Shaping a nanobody against a DUF3791 protein

The surface this nanobody covers is mostly helical, mixing acidic and basic side chains with aromatic and aliphatic ones. It belongs to the target, a DUF3791 domain-containing protein from Bacteroidales.

Target sequence: MVSAKIEYIIMLIKLFARHFGLSFQQAYRYVSIHQGIEYAEQHYNVLHTLSFEDQVEGLATYCHKKGGTLI

Starting nanobody: QGQLVESGGGLVQPGGSLRLSCADAGDEFRIYVLAWYRQAPGKERELVARIGGRGYTDYADFVKGRFTISRDNAKSTLYLQMNSLKPEDTAMYYCARRVIDPESLTKFFYWGQGTRVTVSA

Folding the sequences together gives this model.
């Protein structure tokens, strides 16, 4: 029922993981800790209209603003 | 402010080569898509090449295999190797970092000062 948004968020985290050379579990933990799940839910309607590269960059920039640092 | 600094431009004969460099002092180098743009006199600034954080690349059609974009994440430096240069490649070349504001989802560009490339017979 709400699975479309959940499926989108899972796909976005997979793209994030691929982009940064992380496992899915590493990417999920990082994104989750830095409020990236909430970000993706809140901005869903606009985010998914962007290219996959832009979606990942938006998520990464947000997580960085929330204190995250990718190695 | 002066976060992007290009170098390596100059005067070269047709068929010659140049290697452009761009030092990026930003603290998030791995996150950003980086690019080279160029602007010839009387024309709009146009994309030459872009490179993602994992190193995948995308080139404008006019490049036709002559240029190679690369990045060195350890040195926070972007490169453009330019071979088989033609007079129509004469332009100011700019390093660019494109940033998406995560909340407005609008795009902003940070530009270097540019380095001039002149190809003349």
């Amino acid at each position: 029922m709400v699975s479309a948004k959940i499926e989108y968020i899972i796909m976005l985290i997979k793209l994030f993981a691929r982009h940064f050379g992380l496992s899915f579990q590493q990417a999920y933990r990082y994104v989750s800790i830095h409020q990236g799940i909430e970000y993706a839910e809140q901005h869903y309607n606009v985010l998914h209209t962007l290219s996959f590269e832009d979606q990942v960059e938006g998520l990464a920039t947000y997580c960085h603003k929330k204190g995250g640092t990718l190695i | 402010q002066g976060q992007l600094v290009e170098s390596g431009g100059g005067l070269v004969q047709p068929g010659g080569s140049l290697r452009l460099s761009c030092a990026d002092a930003g603290d998030e180098f791995r996150i950003y898509v980086l690019a080279w743009y160029r602007q010839a006199p009387g024309k709009e600034r146009e994309l030459v090449a872009r490179i993602g954080g994992r190193g995948y690349t995308d080139y404008a059609d006019f490049v036709k295999g002559r240029f190679t974009i690369s990045r060195d994440n350890a040195k926070s430096t972007l490169y453009l190797q330019m071979n088989s240069l033609k007079p129509e490649d004469t332009a100011m070349y700019y390093c660019a970092r494109r940033v998406i504001d995560p909340e407005s989802l609008t795009k902003f560009f940070y530009w270097g000062q540019g380095t001039r490339v002149t190809v003349s017979a």

All structures and outcomes here come from computation, and none is measured in an experiment. Numbering runs sequentially along each chain, without an antibody scheme, and residues are the binder's unless marked as the target's. Each design is made from, and compared with, the best so far, called the template.

G52 in CDR2 has no steady contact with the target. Would G52->S hurt binding? No, it is predicted to have no real effect, and the template stays. The serine adds a hydrogen bond to target E53, which may only repay the cost of taking both groups out of water.

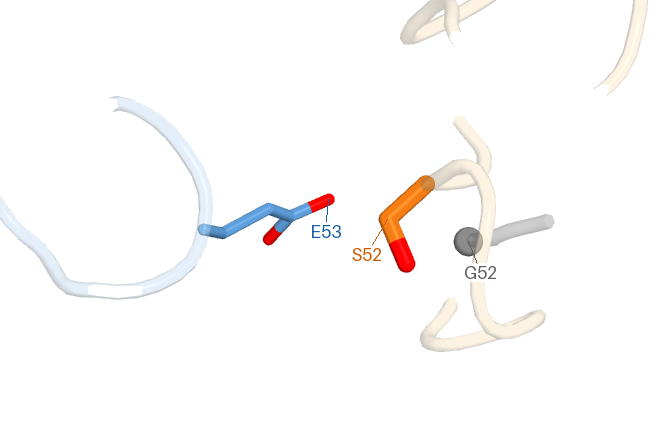
G52->S beside target E53, with the old side chain gray, the new one orange and target residues blue. These views use one predicted model apiece and draw its polar contacts as dashes; the text counts only contacts that most of the models share.

R50 in CDR2 makes no steady contact. In CDR3, R98 forms salt bridges with target D54 and E57, while P102 rests against target Y39, T61 and Y62, its backbone hydrogen-bonded to that Y39. Does R50->H/R98->K/P102->L make a weaker binder? Yes, it is predicted to be weaker and is dropped. No reliable pose emerges. Losing proline's rigidity or arginine's forked tip could matter, but the mutations cannot be separated.

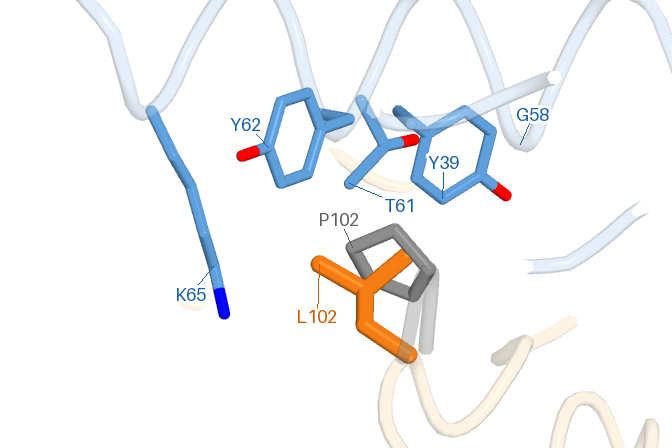
P102->L with target Y39, G58, T61, Y62 and K65.

R54 in CDR2 lies against target R18 and H19, bonding to the former's backbone, and V99 in CDR3 grazes target E57. Would R54->H/V99->H outcompete the template? Plausibly not; they are modelled as evenly matched, so the template stands. H54 meets target R18, H19 and F20 and bonds to the backbone of target G21, H99 stays marginal, and I31 reaches target H64. The contacts gained seem worth about as much as those lost.

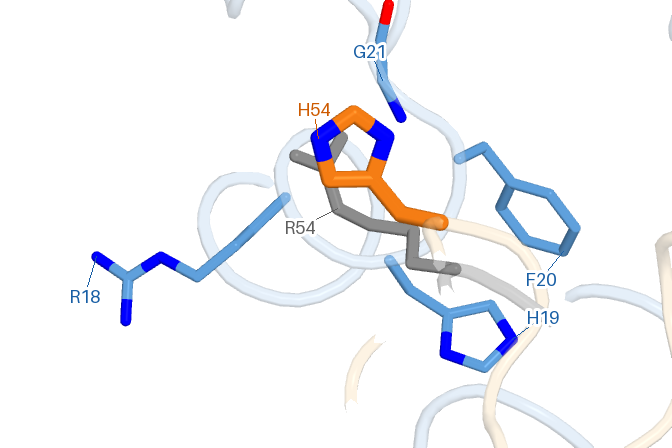
R54->H with target R18, H19, F20 and G21.

K107 in CDR3 forms a salt bridge with target D54. Would K107->Y loosen the binder's hold? No, little change is expected, and lysine stays. The tyrosine hydrogen-bonds to target D54 and leans against it, while I100 loses touch with that aspartate. A positive charge appears dispensable here.

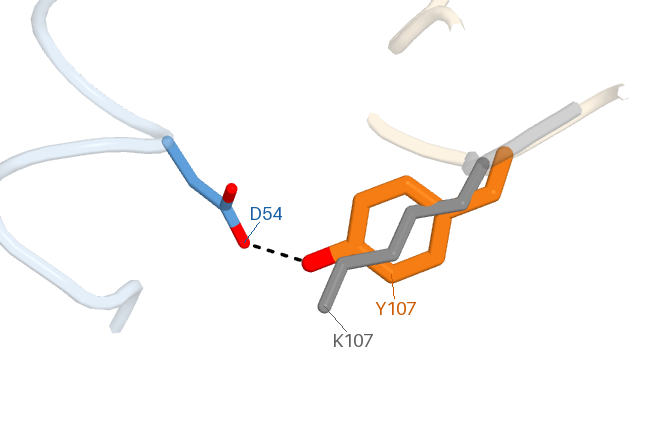
K107->Y beside target D54.

I31 in CDR1 sits against target F20, E57 and A60. Might I31->V make this a weaker binder? Not weaker, just equivalent in the prediction, so the template is unchanged. Valine is a similar branched side chain, one carbon smaller, but the pose is too uncertain to show how it fits.

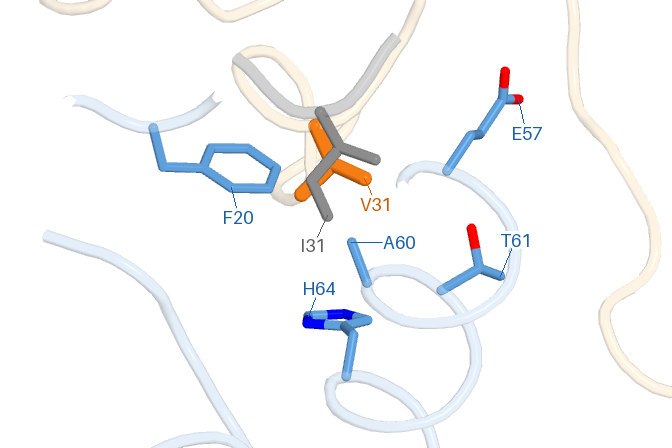
I31->V with target F20, E57, A60, T61 and H64.

V33 in CDR1 brushes target E57. In CDR3, I100 contacts target D54 and E57, with a backbone hydrogen bond to the latter, and L105 covers target V46, L47 and L50. Would V33->T/I100->V/L105->K outcompete the template? No, it is predicted to lose and is set aside. Its placement is unreliable. A charged lysine facing a hydrophobic patch is a reasonable suspect, though either other mutation could contribute.

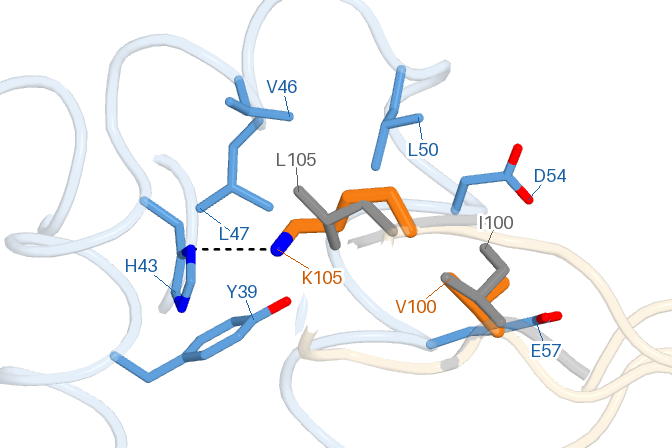
L105->K and I100->V with target Y39, H43, V46, L47, L50, D54 and E57.

R54 still contacts target R18 and H19. Would R54->Y hurt how the binder sticks? No, the computed result is about the same, and arginine remains. Y54 lies along target H19, F20 and G21, bonding backbone to backbone with the histidine, which Y56 now touches too. This part of the site seems to accept rings as readily as arginine.

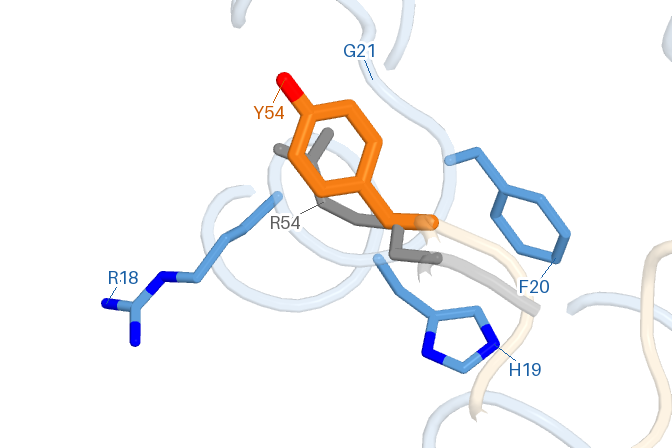
R54->Y with target R18, H19, F20 and G21.

Y32 in CDR1 only skims target E57, as G53 in CDR2 does target H19. Does Y32->R/G53->S weaken the binder? It is predicted to be stronger, in fact, and becomes the template. R32 forms a salt bridge with target E57 and a hydrogen bond to target T61, while S53 bonds to target E53 through both backbone and side chain. E103 gains target Y62, though R30 loses its bond to target F20 and R54 its packing against target H19. Both mutations offer hydrogen-bond donors to acidic groups, so either may explain the gain.

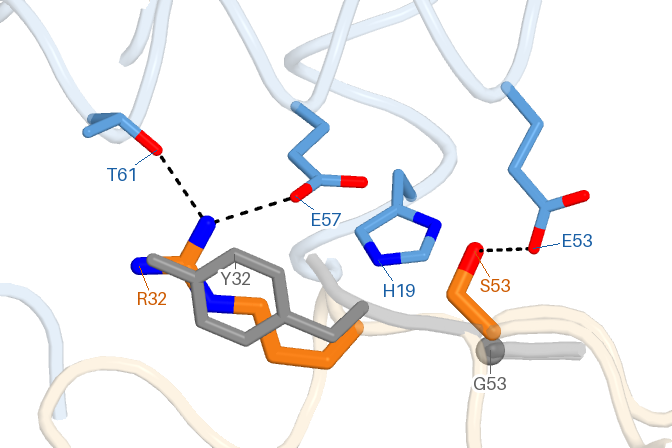
G53->S and Y32->R with target H19, E53, E57 and T61, the old binder laid onto the new pose.

In this template, I31 still meets target F20, E57 and A60. Would I31->V outcompete it? Yes, the prediction says it would, and valine is carried forward. V31 touches the same residues, so the contacts do not explain the gain. Since this mutation is neutral in the starting design, its value may depend on the new R32 or S53.

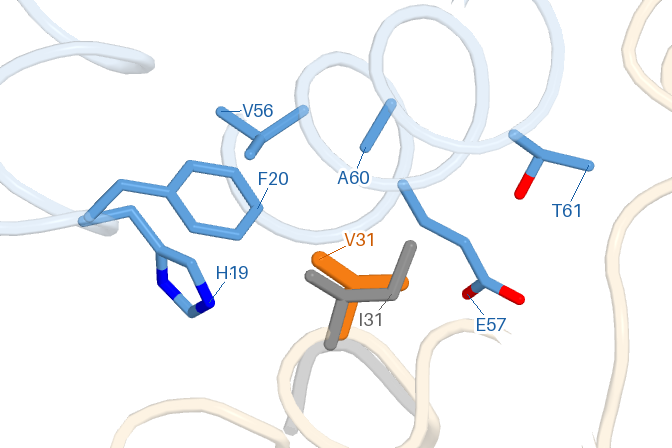
I31->V with target H19, F20, V56, E57, A60 and T61.

In CDR3, D101 has no steady partner and K107 pairs with target D54. Would D101->E/K107->Y hurt binding? No, it is actually predicted to help, and both mutations are kept. E101 forms a salt bridge with target K65, Y107 bonds to and rests on target D54, and E103 picks up target H43. Glutamate's extra reach is an appealing explanation, given that K107->Y alone is neutral, but that comparison uses an older template.

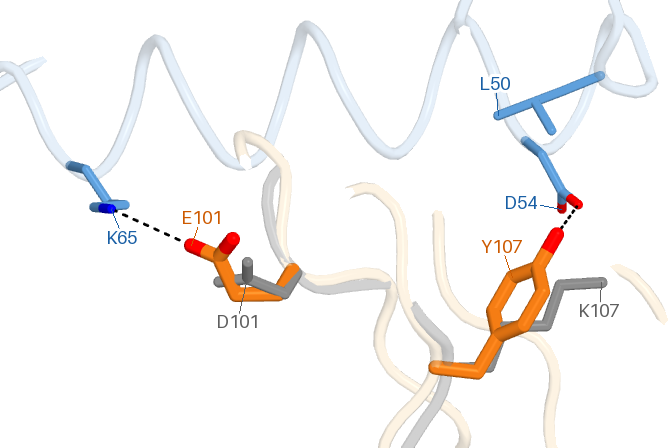
K107->Y and D101->E with target L50, D54 and K65.

R30 in CDR1 lies on target F20, and its backbone bonds to target H19. Does R30->W make a weaker binder? Yes, weaker as modelled, so it is discarded. W30 contacts target F20 and I71 but lacks the hydrogen bond. The bulky ring may pull the loop's backbone out of position.

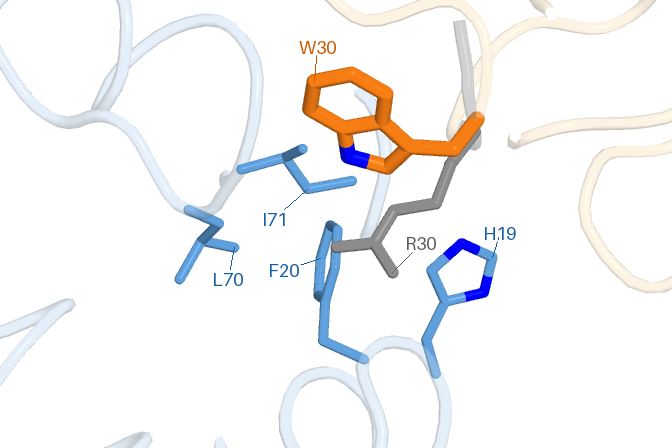
R30->W with target H19, F20, L70 and I71.

V33 now grazes target E53, the residue that S53 holds by hydrogen bonds. Would V33->G/S53->L outcompete the template? No, it is predicted to lose by a wide margin. L53 only skims target H19, E53 and V56, and G33 hardly meets target E57. D27 also comes away from target H64, and V31 from target E57. Leucine has no hydroxyl to offer the acid, and glycine may slacken CDR1; either could unsettle the fit.

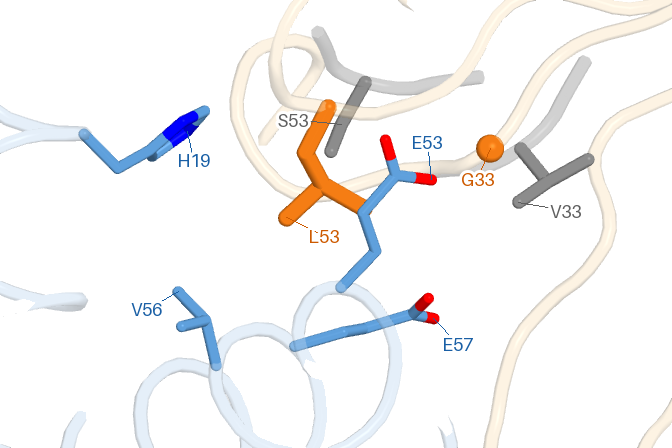
S53->L and V33->G with target H19, E53, V56 and E57.

I100 rests on target E57 and bonds to it through the backbone. Would I100->F hurt the binder's grip? No, it is expected to help, and this design becomes the template. F100 keeps that bond and spreads across target L50, D54, E57 and G58. The broad ring probably covers this surface better, enough to outweigh E103 losing target H43 and L105 losing target L47.

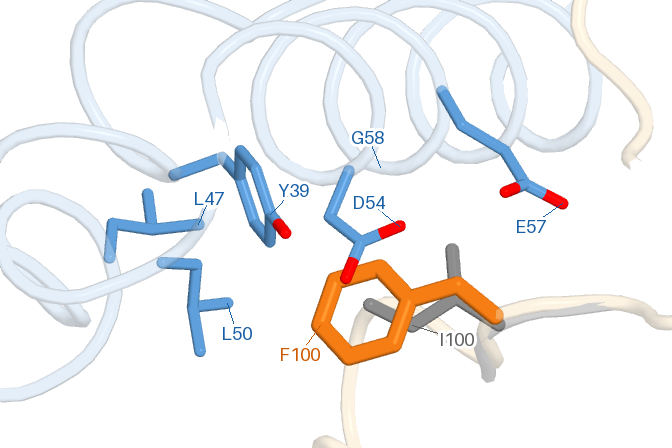
I100->F with target Y39, L47, L50, D54, E57 and G58.

V31 nestles against target F20, E57 and A60, R32 engages target E57 and T61, and R54 now only brushes target R18, H19 and E53. Might V31->K/R32->Y/R54->Y weaken the binder? Yes, predicted binding is far weaker, and the template holds. With no dependable pose, the cause is uncertain, but forcing a long charged chain into valine's place and removing the R32 salt bridge both look costly.

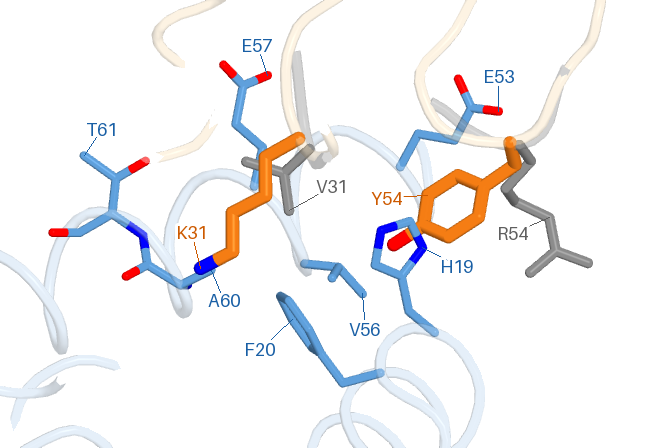
V31->K and R54->Y with target H19, F20, E53, V56, E57, A60 and T61, the variant laid onto the earlier design's pose.

With V31 against target F20, E57 and A60, would the reversal V31->I outcompete the template? No, it is computed to lose, so valine stays. I31 keeps those contacts and adds target T61, but R30 loses its backbone bond to target H19. In this version of the loop, the extra carbon may displace a neighbor.

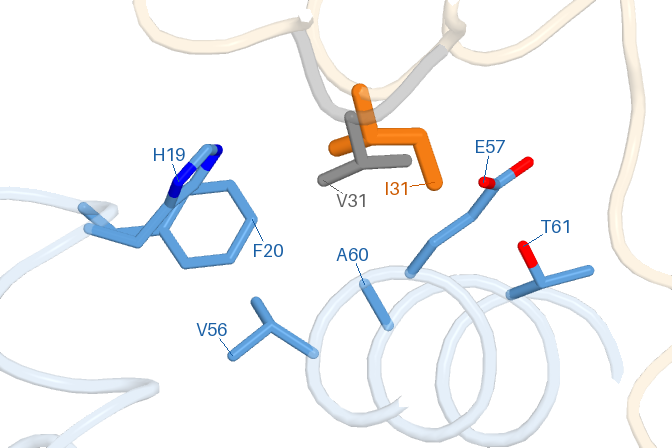
V31->I with target H19, F20, V56, E57, A60 and T61.

V31 has those same partners, while neither V33 nor D58 in CDR2 steadily touches the target. Would V31->I/V33->T/D58->N hurt binding? Yes, it is predicted to hurt and is not kept. I31 meets target F20 and E57 but misses target A60, T33 grazes target E53, and N58 stays out of contact. R98 loses its salt bridge to target E57. Isoleucine alone is unfavorable in this template, so it may account for the decline.

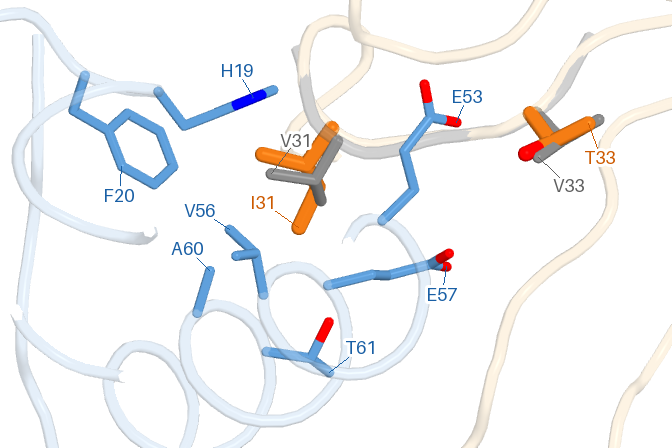
V31->I and V33->T with target H19, F20, E53, V56, E57, A60 and T61.

E28 in CDR1 leans on target H64, R30 contacts target H19 and F20, and T106 in CDR3 has no steady partner. Does E28->L/R30->S/T106->E make a weaker binder? Not weaker but stronger, by prediction, and it takes over as the template. L28 covers target A60, T61 and H64, and S30 bonds to target H19 through side chain as well as backbone. E106 makes no steady contact, and V31 trades target A60 for target H19. Leucine's nonpolar packing and serine's hydroxyl are both plausible contributors, though neither is tested alone.

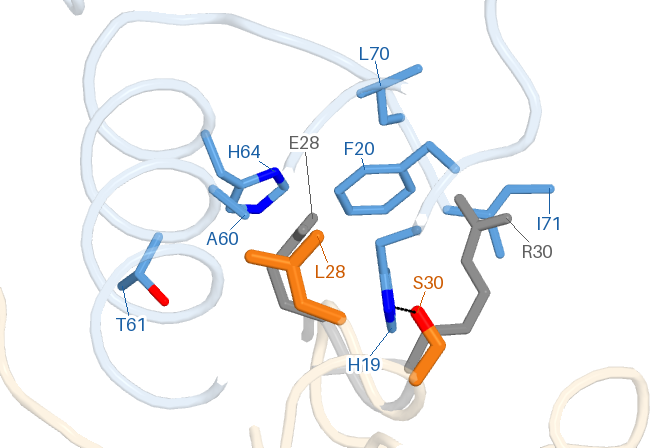
R30->S and E28->L with target H19, F20, A60, T61, H64, L70 and I71.

R98 pairs with target D54 and E57, and F100 covers both along with target L50 and G58. E103, also in CDR3, touches target Y62 and forms a salt bridge with target K65. Would R98->N/F100->R/E103->L outcompete the template? No, it is predicted to fall far behind. No trustworthy pose results, but removing charge pairs and an aromatic ring together probably strips CDR3 of much of its hold.

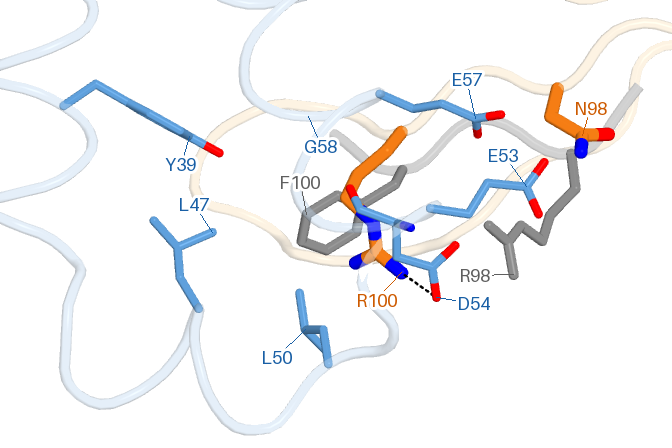
F100->R and R98->N with target Y39, L47, L50, E53, D54, E57 and G58.

V31 contacts target H19, F20 and E57, while R54 bonds to target E53 through its backbone and sits near the like charge of target R18. Would V31->N/R54->K hurt how the binder sticks? Yes, it is expected to hurt, and the template stays. N31 still touches target F20 and E57 and bonds to target H19, as S30 loses its side-chain bond there. K54 scarcely reaches target E53, although S53 regains hydrogen bonds to it that the template lacks. A polar amide may suit the spot beside target F20 poorly, but the lysine could share the blame.

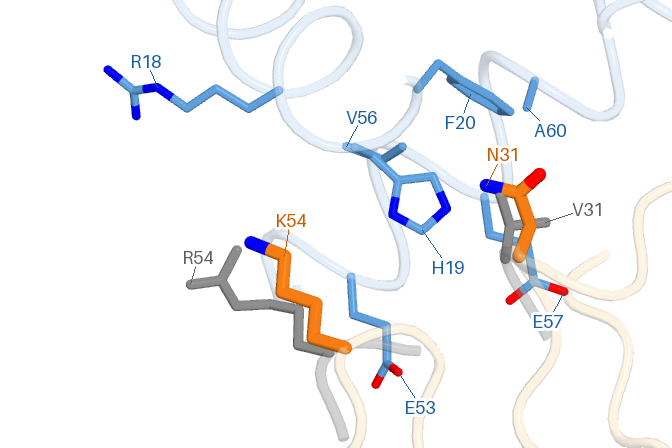
V31->N and R54->K with target R18, H19, F20, E53, V56, E57 and A60.

The best design overall carries E28->L/R30->S/I31->V/Y32->R/G53->S/I100->F/D101->E/T106->E/K107->Y. It is predicted to bind far better than the starting nanobody, with a confidently modelled interface.

Its sequence: QGQLVESGGGLVQPGGSLRLSCADAGDLFSVRVLAWYRQAPGKERELVARIGSRGYTDYADFVKGRFTISRDNAKSTLYLQMNSLKPEDTAMYYCARRVFEPESLEYFFYWGQGTRVTVSA

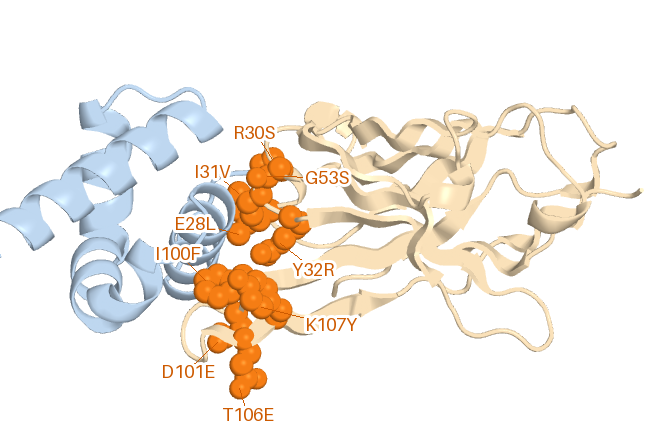
The whole final complex, with the target pale blue, the binder pale orange and the side chains that differ from the start as orange spheres.

The predictions favor a binder that answers the target's charges from CDR1 and CDR3. Arginines at 32 and 98 converge on target E57, with R98 and Y107 also engaging target D54, while glutamates at 101 and 103 face target K65. Around these pairs, the favored design has an aromatic ring at 100 over target L50 and G58, proline at 102 against target Y39 and Y62, and leucines at 28 and 105 by target H64 and V46 respectively. It keeps side chains small at 30, 31 and 53, with serine bonding to target H19, valine beside target F20, and serine near target E53. Only the gains from V31 and F100 are isolated by single mutations, and valine's depends on the template.

The predictions disfavor tryptophan at 30 and, once the surrounding mutations are in place, isoleucine at 31. On the less direct evidence of combined mutations, they also argue against polar or charged residues at 31, leucine at 53 with glycine at 33, lysine at 105, and giving up R32, R98, F100, P102 or E103. Position 54 looks tolerant in the starting design, and an added hydrogen bond, as at 52, need not improve predicted binding.